A tryptophan sits among the helices of our target, a Myb/SANT-like DNA-binding domain-containing protein from Pocillopora. It shares its site with several glutamates and a loop bearing phenylalanines. What does such a surface ask of a nanobody?

The target sequence: MASPAKKVRKANFSPAEISVLTEKFEENMDILQSKFTNSMTNAKKNKIWEEISEAVNAVGVTARSTQEVRDKWKNLQSHAKREFSSFKSEQKKTGGGPAPPNP

The starting nanobody, 123 residues long: QLQLVETGGGLVKPGGSLRLSCVVSGFFVALHFHAWVRQAPGKELEWVSSIFMLDGTSYYEDSVKGRFTISTDNAKNTLYLQMSSLKPEDTAVYYCARVRYPNARAAGGGTHWGQGTQVTVSS

Predicted structure:
């Protein structure tokens, strides 16, 4: 007795989709990594993520929602942190100005 | 600041082997394409190999397939080019680059470049 397959999984993000996502995130890093969490900043972040999702979908074949793209980015940051010693999860990006020099 | 630093070049006899290294600084290194691009004396830039470091997806120019292997050590943000069965025509300055295209267009499409390392294949 075999159970029917219940779920169809969307294709994994391709290197091209990931490369575009990463480039767009870096272009907007100051806002996206801002420590300010007021409603205006959150609205700007949401709009940027929508724009990033559009860019990702322009190079991909599988339609991705904005939330799926945001979730993929969280996964990529966590995965890169585990695999790369130079990934700067501990180095903060300021929302209000350039980072101070290392003491 | 994104920097790419190549090492491992040198003088080697035909048929010999050499491993080039490129240490990449900066953020999200594994989430970009990187490539080896070379320039022989008096010649145009020529794409050699590309890799997407996160998953190891790699591409090679036809004349180096089977002789060169691109690889990574993701813990060190380093990519390598293992060169075997070297020929005099492999003599060139080898550059490590961040690229938007993981193919022959990479030679003209690098966004950031290292300073290069000289490889000389000679008797």
């Amino acid at each position: 007795m075999a159970s029917p397959a219940k779920k169809v999984r969307k294709a994994n993000f391709s290197p091209a989709e990931i490369s575009v996502l990463t480039e767009k995130f870096e272009e907007n890093m100051d806002i996206l990594q801002s420590k300010f969490t007021n409603s205006m900043t959150n609205a700007k972040k949401n709009k940027i993520w929508e724009e990033i999702s559009e860019a990702v979908n322009a190079v991909g074949v599988t339609a991705r929602s904005t939330q799926e793209v945001r979730d993929k980015w969280k996964n990529l940051q966590s995965h890169a942190k585990r695999e790369f010693s130079s990934f700067k999860s501990e180095q903060k990006k300021t929302g209000g100005g350039p980072a101070p020099p290392n003491p | 600041q994104l920097q790419l630093v190549e090492t491992g070049g040198g003088l080697v006899k035909p048929g010999g082997s050499l491993r080039l290294s490129c240490v990449v600084s900066g953020f999200f290194v594994a989430l970009h394409f990187h490539a080896w691009v070379r320039q022989a004396p008096g010649k145009e830039l020529e794409w050699v190999s590309s890799i997407f470091m996160l998953d190891g997806t790699s591409y090679y120019e036809d004349s180096v397939k089977g002789r060169f292997t691109i690889s990574t050590d993701n813990a060190k943000n380093t990519l390598y080019l293992q060169m075997s069965s070297l020929k005099p025509e492999d003599t060139a300055v080898y550059y490590c680059a961040r690229v938007r295209y993981p193919n022959a267009r990479a030679a003209g499409g690098g966004t950031h470049w290292g300073q290069g390392t000289q490889v000389t294949v000679s008797s």

All the structures and binding outcomes here are computed, and none is measured. Each variant is made from the best design so far, called the parent, and compared with it. Numbering runs sequentially along each chain, not by an antibody scheme, and mutations are always in the binder.

## Variant 1: L54Y

In the binder's CDR2, L54 rests against target H79. Does L54Y make this a weaker binder?

Result: No, it is predicted to be a stronger one, and it becomes the parent. Tyrosine keeps the H79 contact, hydrogen-bonds to it, and reaches target L76 and F84. The pose shifts, adding a backbone hydrogen bond from binder L31 to target T22 and a salt bridge from binder R98 to target E26. The larger ring probably covers surface that leucine cannot reach.

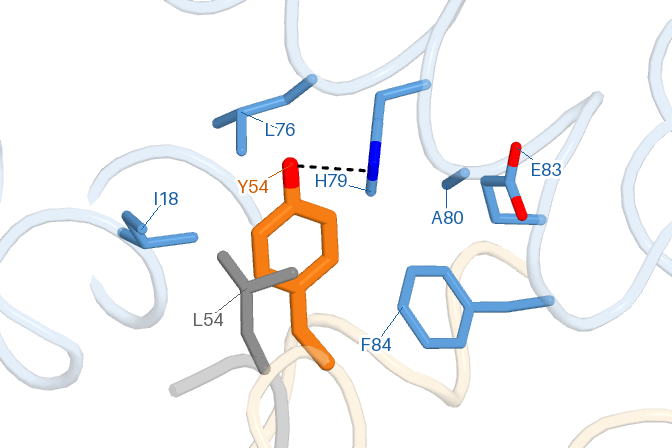
L54Y, with the old side chain in gray, the new one in orange, and target residues including L76, H79 and F84 in blue. The close-ups each come from a single predicted structure, whose polar contacts are dashed; the text goes by what most predictions agree on, which may be fewer bonds.

## Variant 2: F27L and L31R

In CDR1, F27 grazes target E26 and M29, while L31 nestles against target I18, T22, L76 and the tryptophan, W73. With F27L and L31R, does the binder gain or lose affinity?

Result: It loses a great deal of predicted affinity. In a shifted pose, L27 contacts M29, and R31 keeps leucine's neighbors but loses the backbone hydrogen bond to T22. A charge in this largely nonpolar patch is a likely cost, though the mutations are not separated.

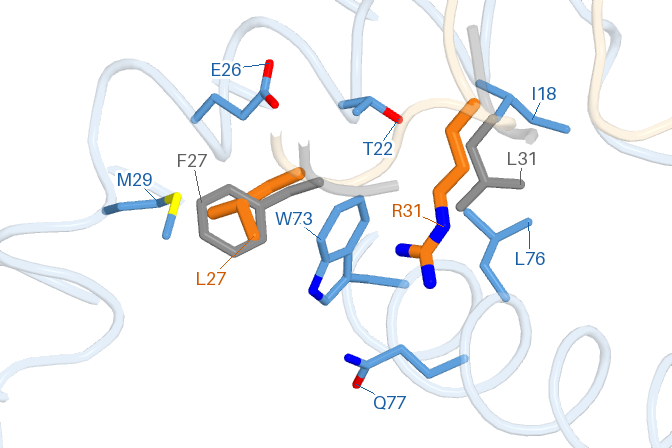
L31R and F27L, with target I18, T22, M29, W73 and L76.

## Variant 3: F28W and R98Y

F28 in CDR1 lies against target T22, F25, E26, M29 and W73, and R98 in CDR3 pairs with E26. Should F28W and R98Y go forward into affinity maturation?

Result: No, together they seem to undermine modelled binding severely. W28 keeps W73 but otherwise moves to target Q77 and K81, and Y98 finds no lasting partner. The bulkier ring, the lost salt bridge or both could be responsible.

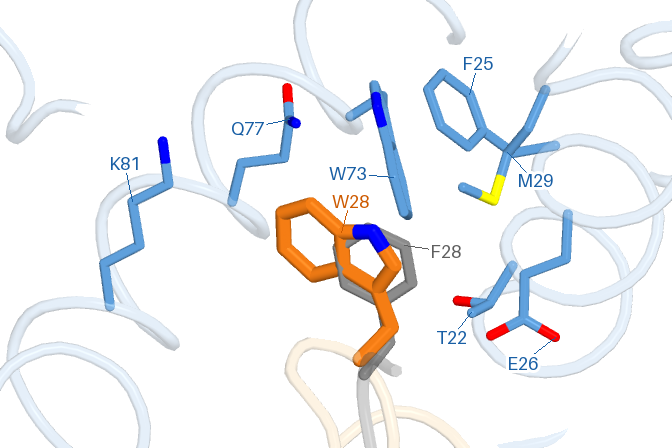
F28W, with target F25, W73, Q77 and K81.

## Variant 4: H32T

H32 in CDR1 contacts target T22 and E23 and hydrogen-bonds to E26. What would you expect from H32T?

Result: Expect much weaker binding. Threonine retains only T22. The pose shifts, and although binder F33 gains target A16, binder Y54 loses its hydrogen bond to H79. Threonine is probably too short to span this stretch of helix as a ring does.

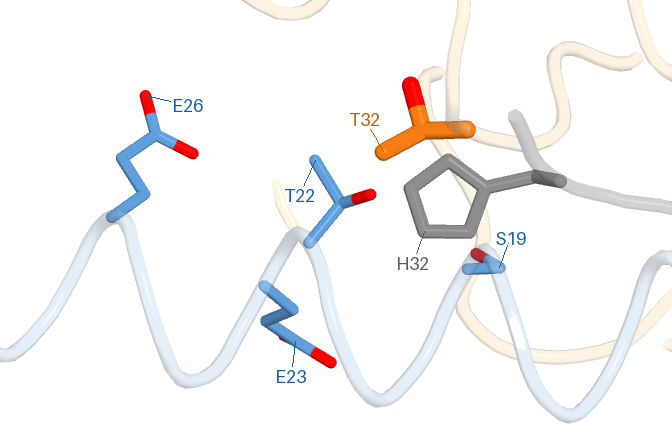
H32T, with target T22, E23 and E26.

## Variant 5: A30G and P102E

A30 in CDR1 touches target F84, while P102 in CDR3 has no consistent contact. Would A30G with P102E disrupt binding?

Result: No, the pair enhances predicted binding, and both mutations join the parent. G30 only brushes F84, and E102 sits near the like charge of target E23, so the local contacts do not explain the gain. Elsewhere, binder F27 reaches target E90, binder N77 hydrogen-bonds to the backbone of target S85, and binder R100 adds a salt bridge to target E27, while L31 lets go of target I18. Altered loop flexibility may permit these adjustments.

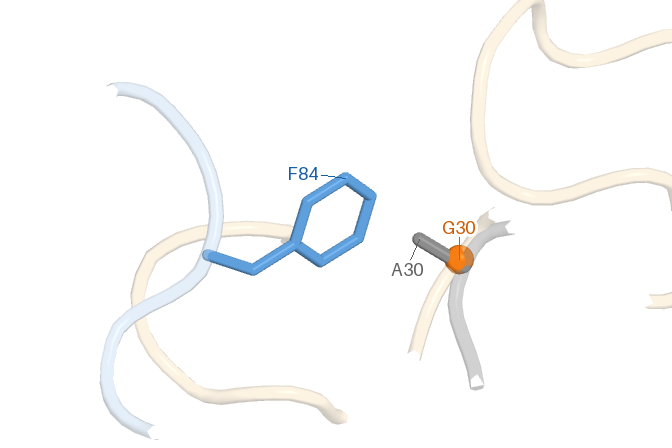
A30G, with target F84.

## Variant 6: Y54I and Y101L

Binder Y54 now contacts target I18, L76 and H79, with a hydrogen bond to H79. Y101 in CDR3 touches target A16 and makes a backbone hydrogen bond to target E23. Do Y54I and Y101L make a weaker binder?

Result: Yes, a far weaker one by prediction. The variant cannot be placed reliably on the target, so we have no new contacts to read. Losing either aromatic ring might matter.

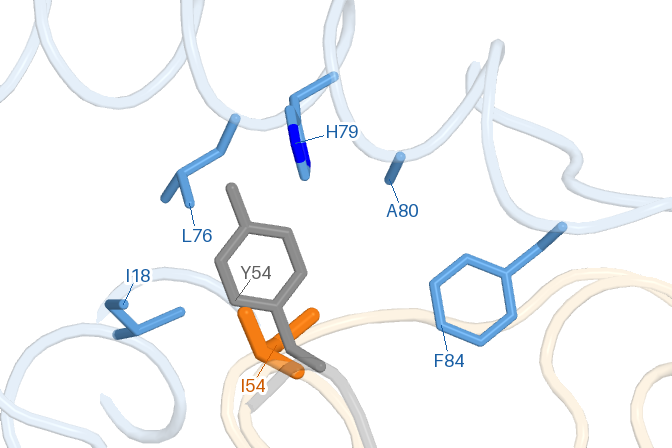
Y54I, with the variant laid onto the parent's pose beside target I18, L76 and H79.

## Variant 7: G26D and R98G

G26 in CDR1 skims target S86 and K88, and binder R98 forms its salt bridge with target E26. Is affinity gained or lost with G26D and R98G?

Result: Computed affinity falls steeply, and again no dependable pose emerges. Glycine cannot replace the salt bridge, and aspartate may restrict the backbone beside the target's loop, but we cannot apportion the blame.

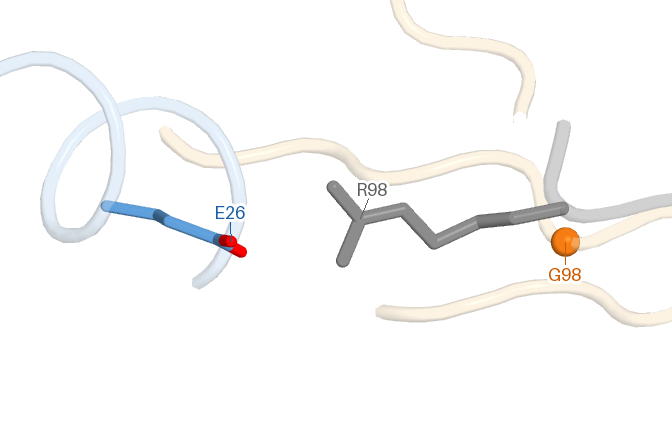
R98G, with the variant laid onto the parent's pose beside target E26.

## Variant 8: Y54T

Return to binder Y54, set against target I18, L76 and H79. Does Y54T belong in a maturation round?

Result: No, it is predicted to weaken binding greatly. Threonine makes only glancing contact with target F84. Binder L31 regains I18, but F27 loses target E90 and Q91, and F52 loses target S19. A hydroxyl alone is apparently no substitute for the reach of tyrosine's ring.

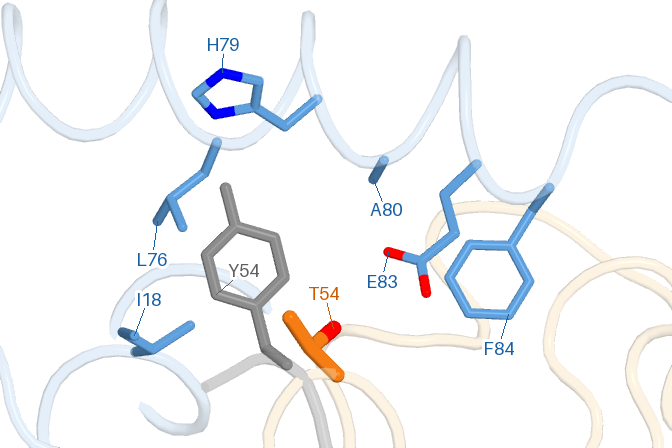
Y54T, with target I18, L76, H79 and F84.

## Variant 9: G26N and L31P

Binder G26 lies lightly against target S86 and K88. Binder L31 contacts target T22, W73, L76, A80 and F87. What should we expect from G26N with L31P?

Result: Expect a large drop in binding. N26 has no stable contact, and P31 keeps only the backbone hydrogen bond to T22. As the pose shifts, binder F27 loses target E90, and F28 loses target T22 and F25. Proline probably leaves leucine's nonpolar patch unfilled, though G26N may contribute.

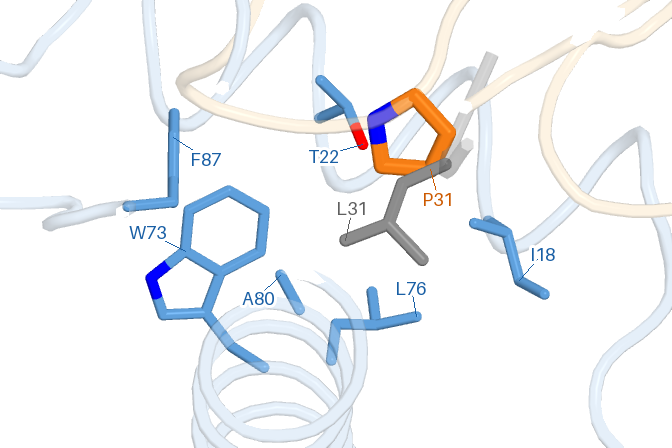
L31P, with target T22, W73, L76, A80 and F87.

## Variant 10: G30L and Y101D

Binder G30 just brushes target F84, and Y101 engages target A16 and E23. Would G30L and Y101D disrupt binding?

Result: No, modelled binding looks about the same, and the parent stays. L30 contacts target F84 and F87, while D101 holds nothing steadily. In a shifted pose, binder F28 and V29 gain contacts around target E90 as F27 and L31 shed some of theirs. Gains and losses may cancel.

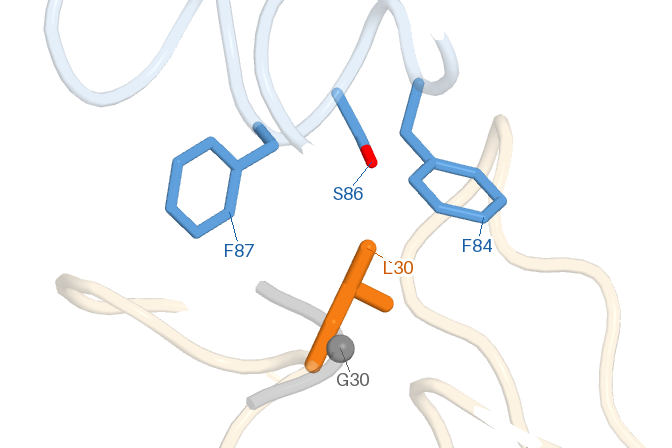
G30L, with target F84, S86 and F87.

## Variant 11: V29K

V29 in CDR1 makes only slight contact with target F87. Does V29K weaken the binder?

Result: Yes, the prediction is much weaker binding. Lysine grazes target M29, the pose shifts, and binder F27 loses its own contact with that methionine. These small changes hardly explain so large a loss, but valine may help shape the loop.

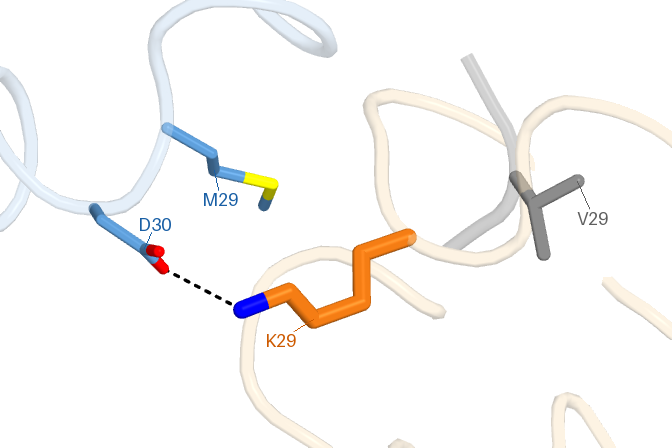
V29K, with the parent laid onto the new pose beside target M29 and D30.

## Variant 12: F52Y and R100E

F52 in CDR2 covers target P15, I18 and S19, and R100 in CDR3 forms salt bridges with target E23 and E27. Do F52Y and R100E raise or lower affinity?

Result: They lower predicted affinity sharply. Y52 keeps P15 and I18 but not S19, E100 puts a negative charge beside E23, and binder L31 loses its hydrogen bond to T22. Trading attraction for repulsion is the likelier cause, although neither mutation is tried alone.

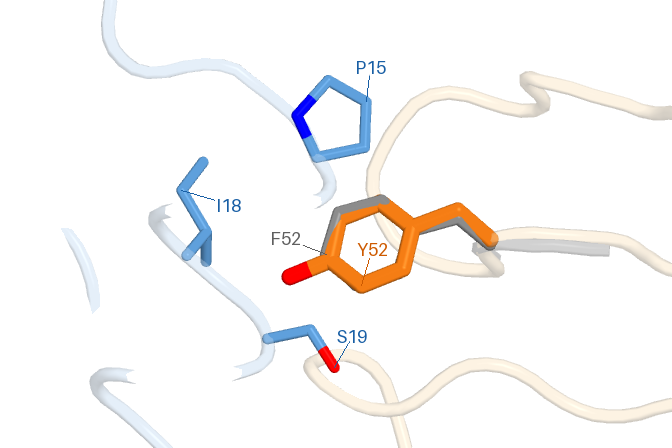
F52Y, with target P15, I18 and S19.

## Variant 13: G30S

Consider binder G30 again, at the edge of target F84. Should G30S go into a maturation round?

Result: It is optional, since computed binding is roughly unchanged, and the parent keeps glycine. Serine hydrogen-bonds to target E83. Binder L31 regains target I18, while F27 trades target M29, E90 and Q91 for F84. Position 30 appears tolerant, and a new hydrogen bond need not bring a net gain.

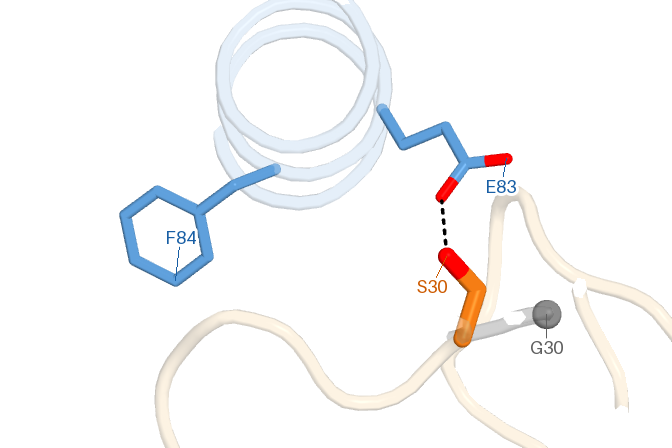
G30S, with target E83 and F84.

## Variant 14: F28G and H32F

Binder F28 contacts target T22, F25, E26, M29, W73, F87 and S89, and its backbone pairs with that of target K88. Binder H32 touches T22 and E23 and hydrogen-bonds to E26. What would you expect from F28G with H32F?

Result: Expect stronger binding, and both mutations enter the parent. G28 keeps the backbone bond, and F32 keeps T22 and E23 without the bond to E26. Neighboring binder F27 now occupies much of the vacated surface, and new backbone hydrogen bonds link binder V24 to target S86 and binder G26 to K88. Glycine may let the loop settle with a different ring in place, while F32 preserves the reach that threonine lacks. Neither mutation can take sole credit.

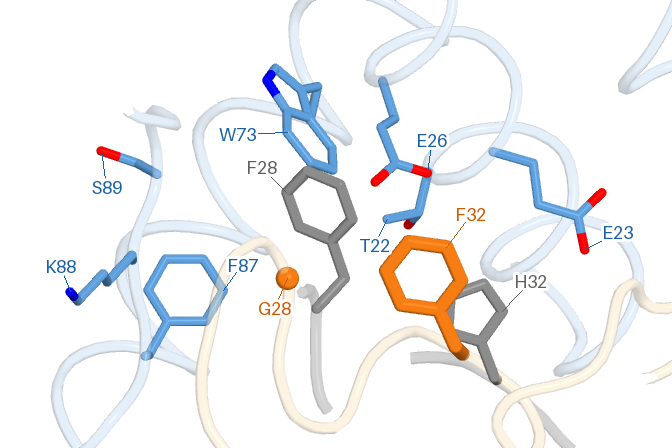
F28G and H32F, with target T22, E23, E26, W73 and K88.

## Variant 15: F27N and R100K

Binder F27 now lies against target T22, F25, E26, M29, W73 and S89. Binder R100 pairs with target E23 and E27, close to the like charge of K24. Would F27N and R100K disrupt binding?

Result: Yes, predicted binding is badly disrupted. N27 makes no persistent contact, and K100 still touches E23 but forms a salt bridge only with E27. The pose shifts, and binder V24, G26 and G28 lose their backbone bonds to the target's loop. With F28 already gone, removing F27 plausibly leaves CDR1 poorly anchored, though lysine may add to the cost.

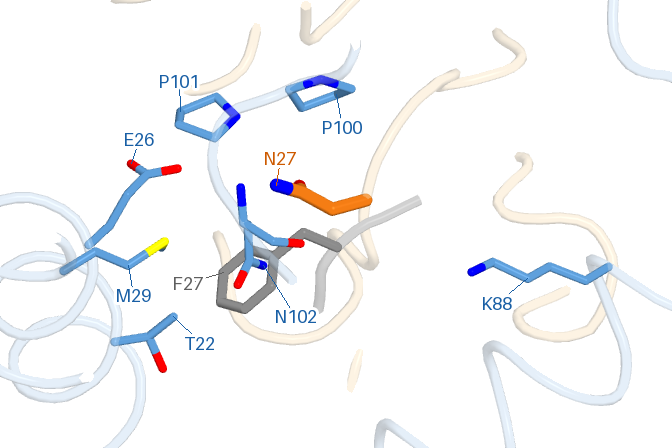
F27N, with target T22, E26, M29 and K88.

## Variant 16: V29L and L31R

Binder V29 touches target F84, and L31 sits among target I18, T22, W73, L76, A80 and F87. Do V29L and L31R make a weaker binder?

Result: Yes, a much weaker one is predicted. The nanobody adopts a different pose, with L29 lacking a regular partner and R31 forming a salt bridge with target E26. Both variants carrying L31R fare badly, which suggests that arginine suits this patch poorly, though each includes another mutation.

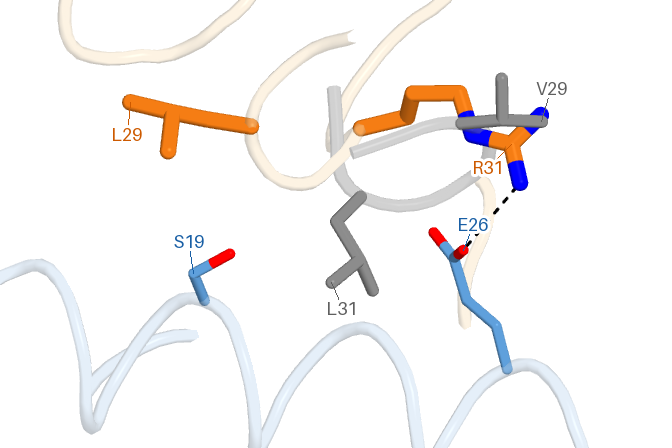
L31R and V29L, with the parent laid onto the new pose beside target S19 and E26.

## What does this target want?

The best design overall is variant 14, which carries F28G, A30G, H32F, L54Y and P102E. It is predicted to bind far better than the start, with a confidently modelled interface.

Its sequence: QLQLVETGGGLVKPGGSLRLSCVVSGFGVGLFFHAWVRQAPGKELEWVSSIFMYDGTSYYEDSVKGRFTISTDNAKNTLYLQMSSLKPEDTAVYYCARVRYENARAAGGGTHWGQGTQVTVSS

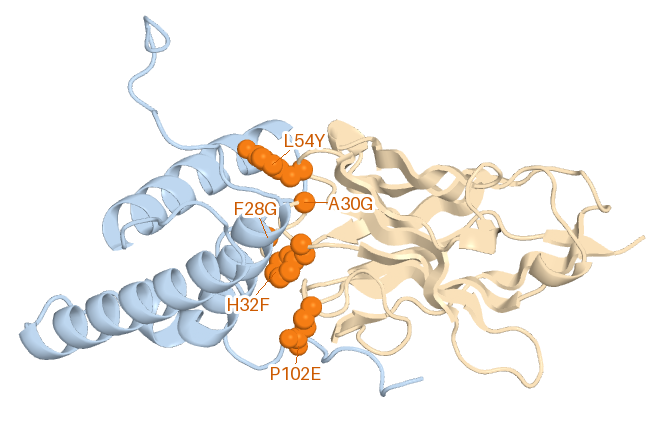
The final complex, with the target in pale blue, the binder in pale orange, and side chains that differ from the start as orange spheres.

The predictions favor a nonpolar center in CDR1: an aromatic ring against target F25, M29 and W73, supplied here by F27, with leucine at binder position 31 and a ring at 32. In CDR2 they favor tyrosine at 54, against target L76 and H79, while binder F33 and F52 cover target P15 and S19. Arginines at binder positions 98 and 100 complement target E23, E26 and E27, although their support comes from paired mutations. Glycines at binder positions 26 and 28 accompany backbone pairing with target K88.

Binder position 30 has room for variety. Elsewhere in the binder, the predictions argue against short side chains at 32 and 54 and lysine at 29 and, less directly, against charge or proline at 31, a small polar residue at 27, and giving up the positive charges that face the target's glutamates.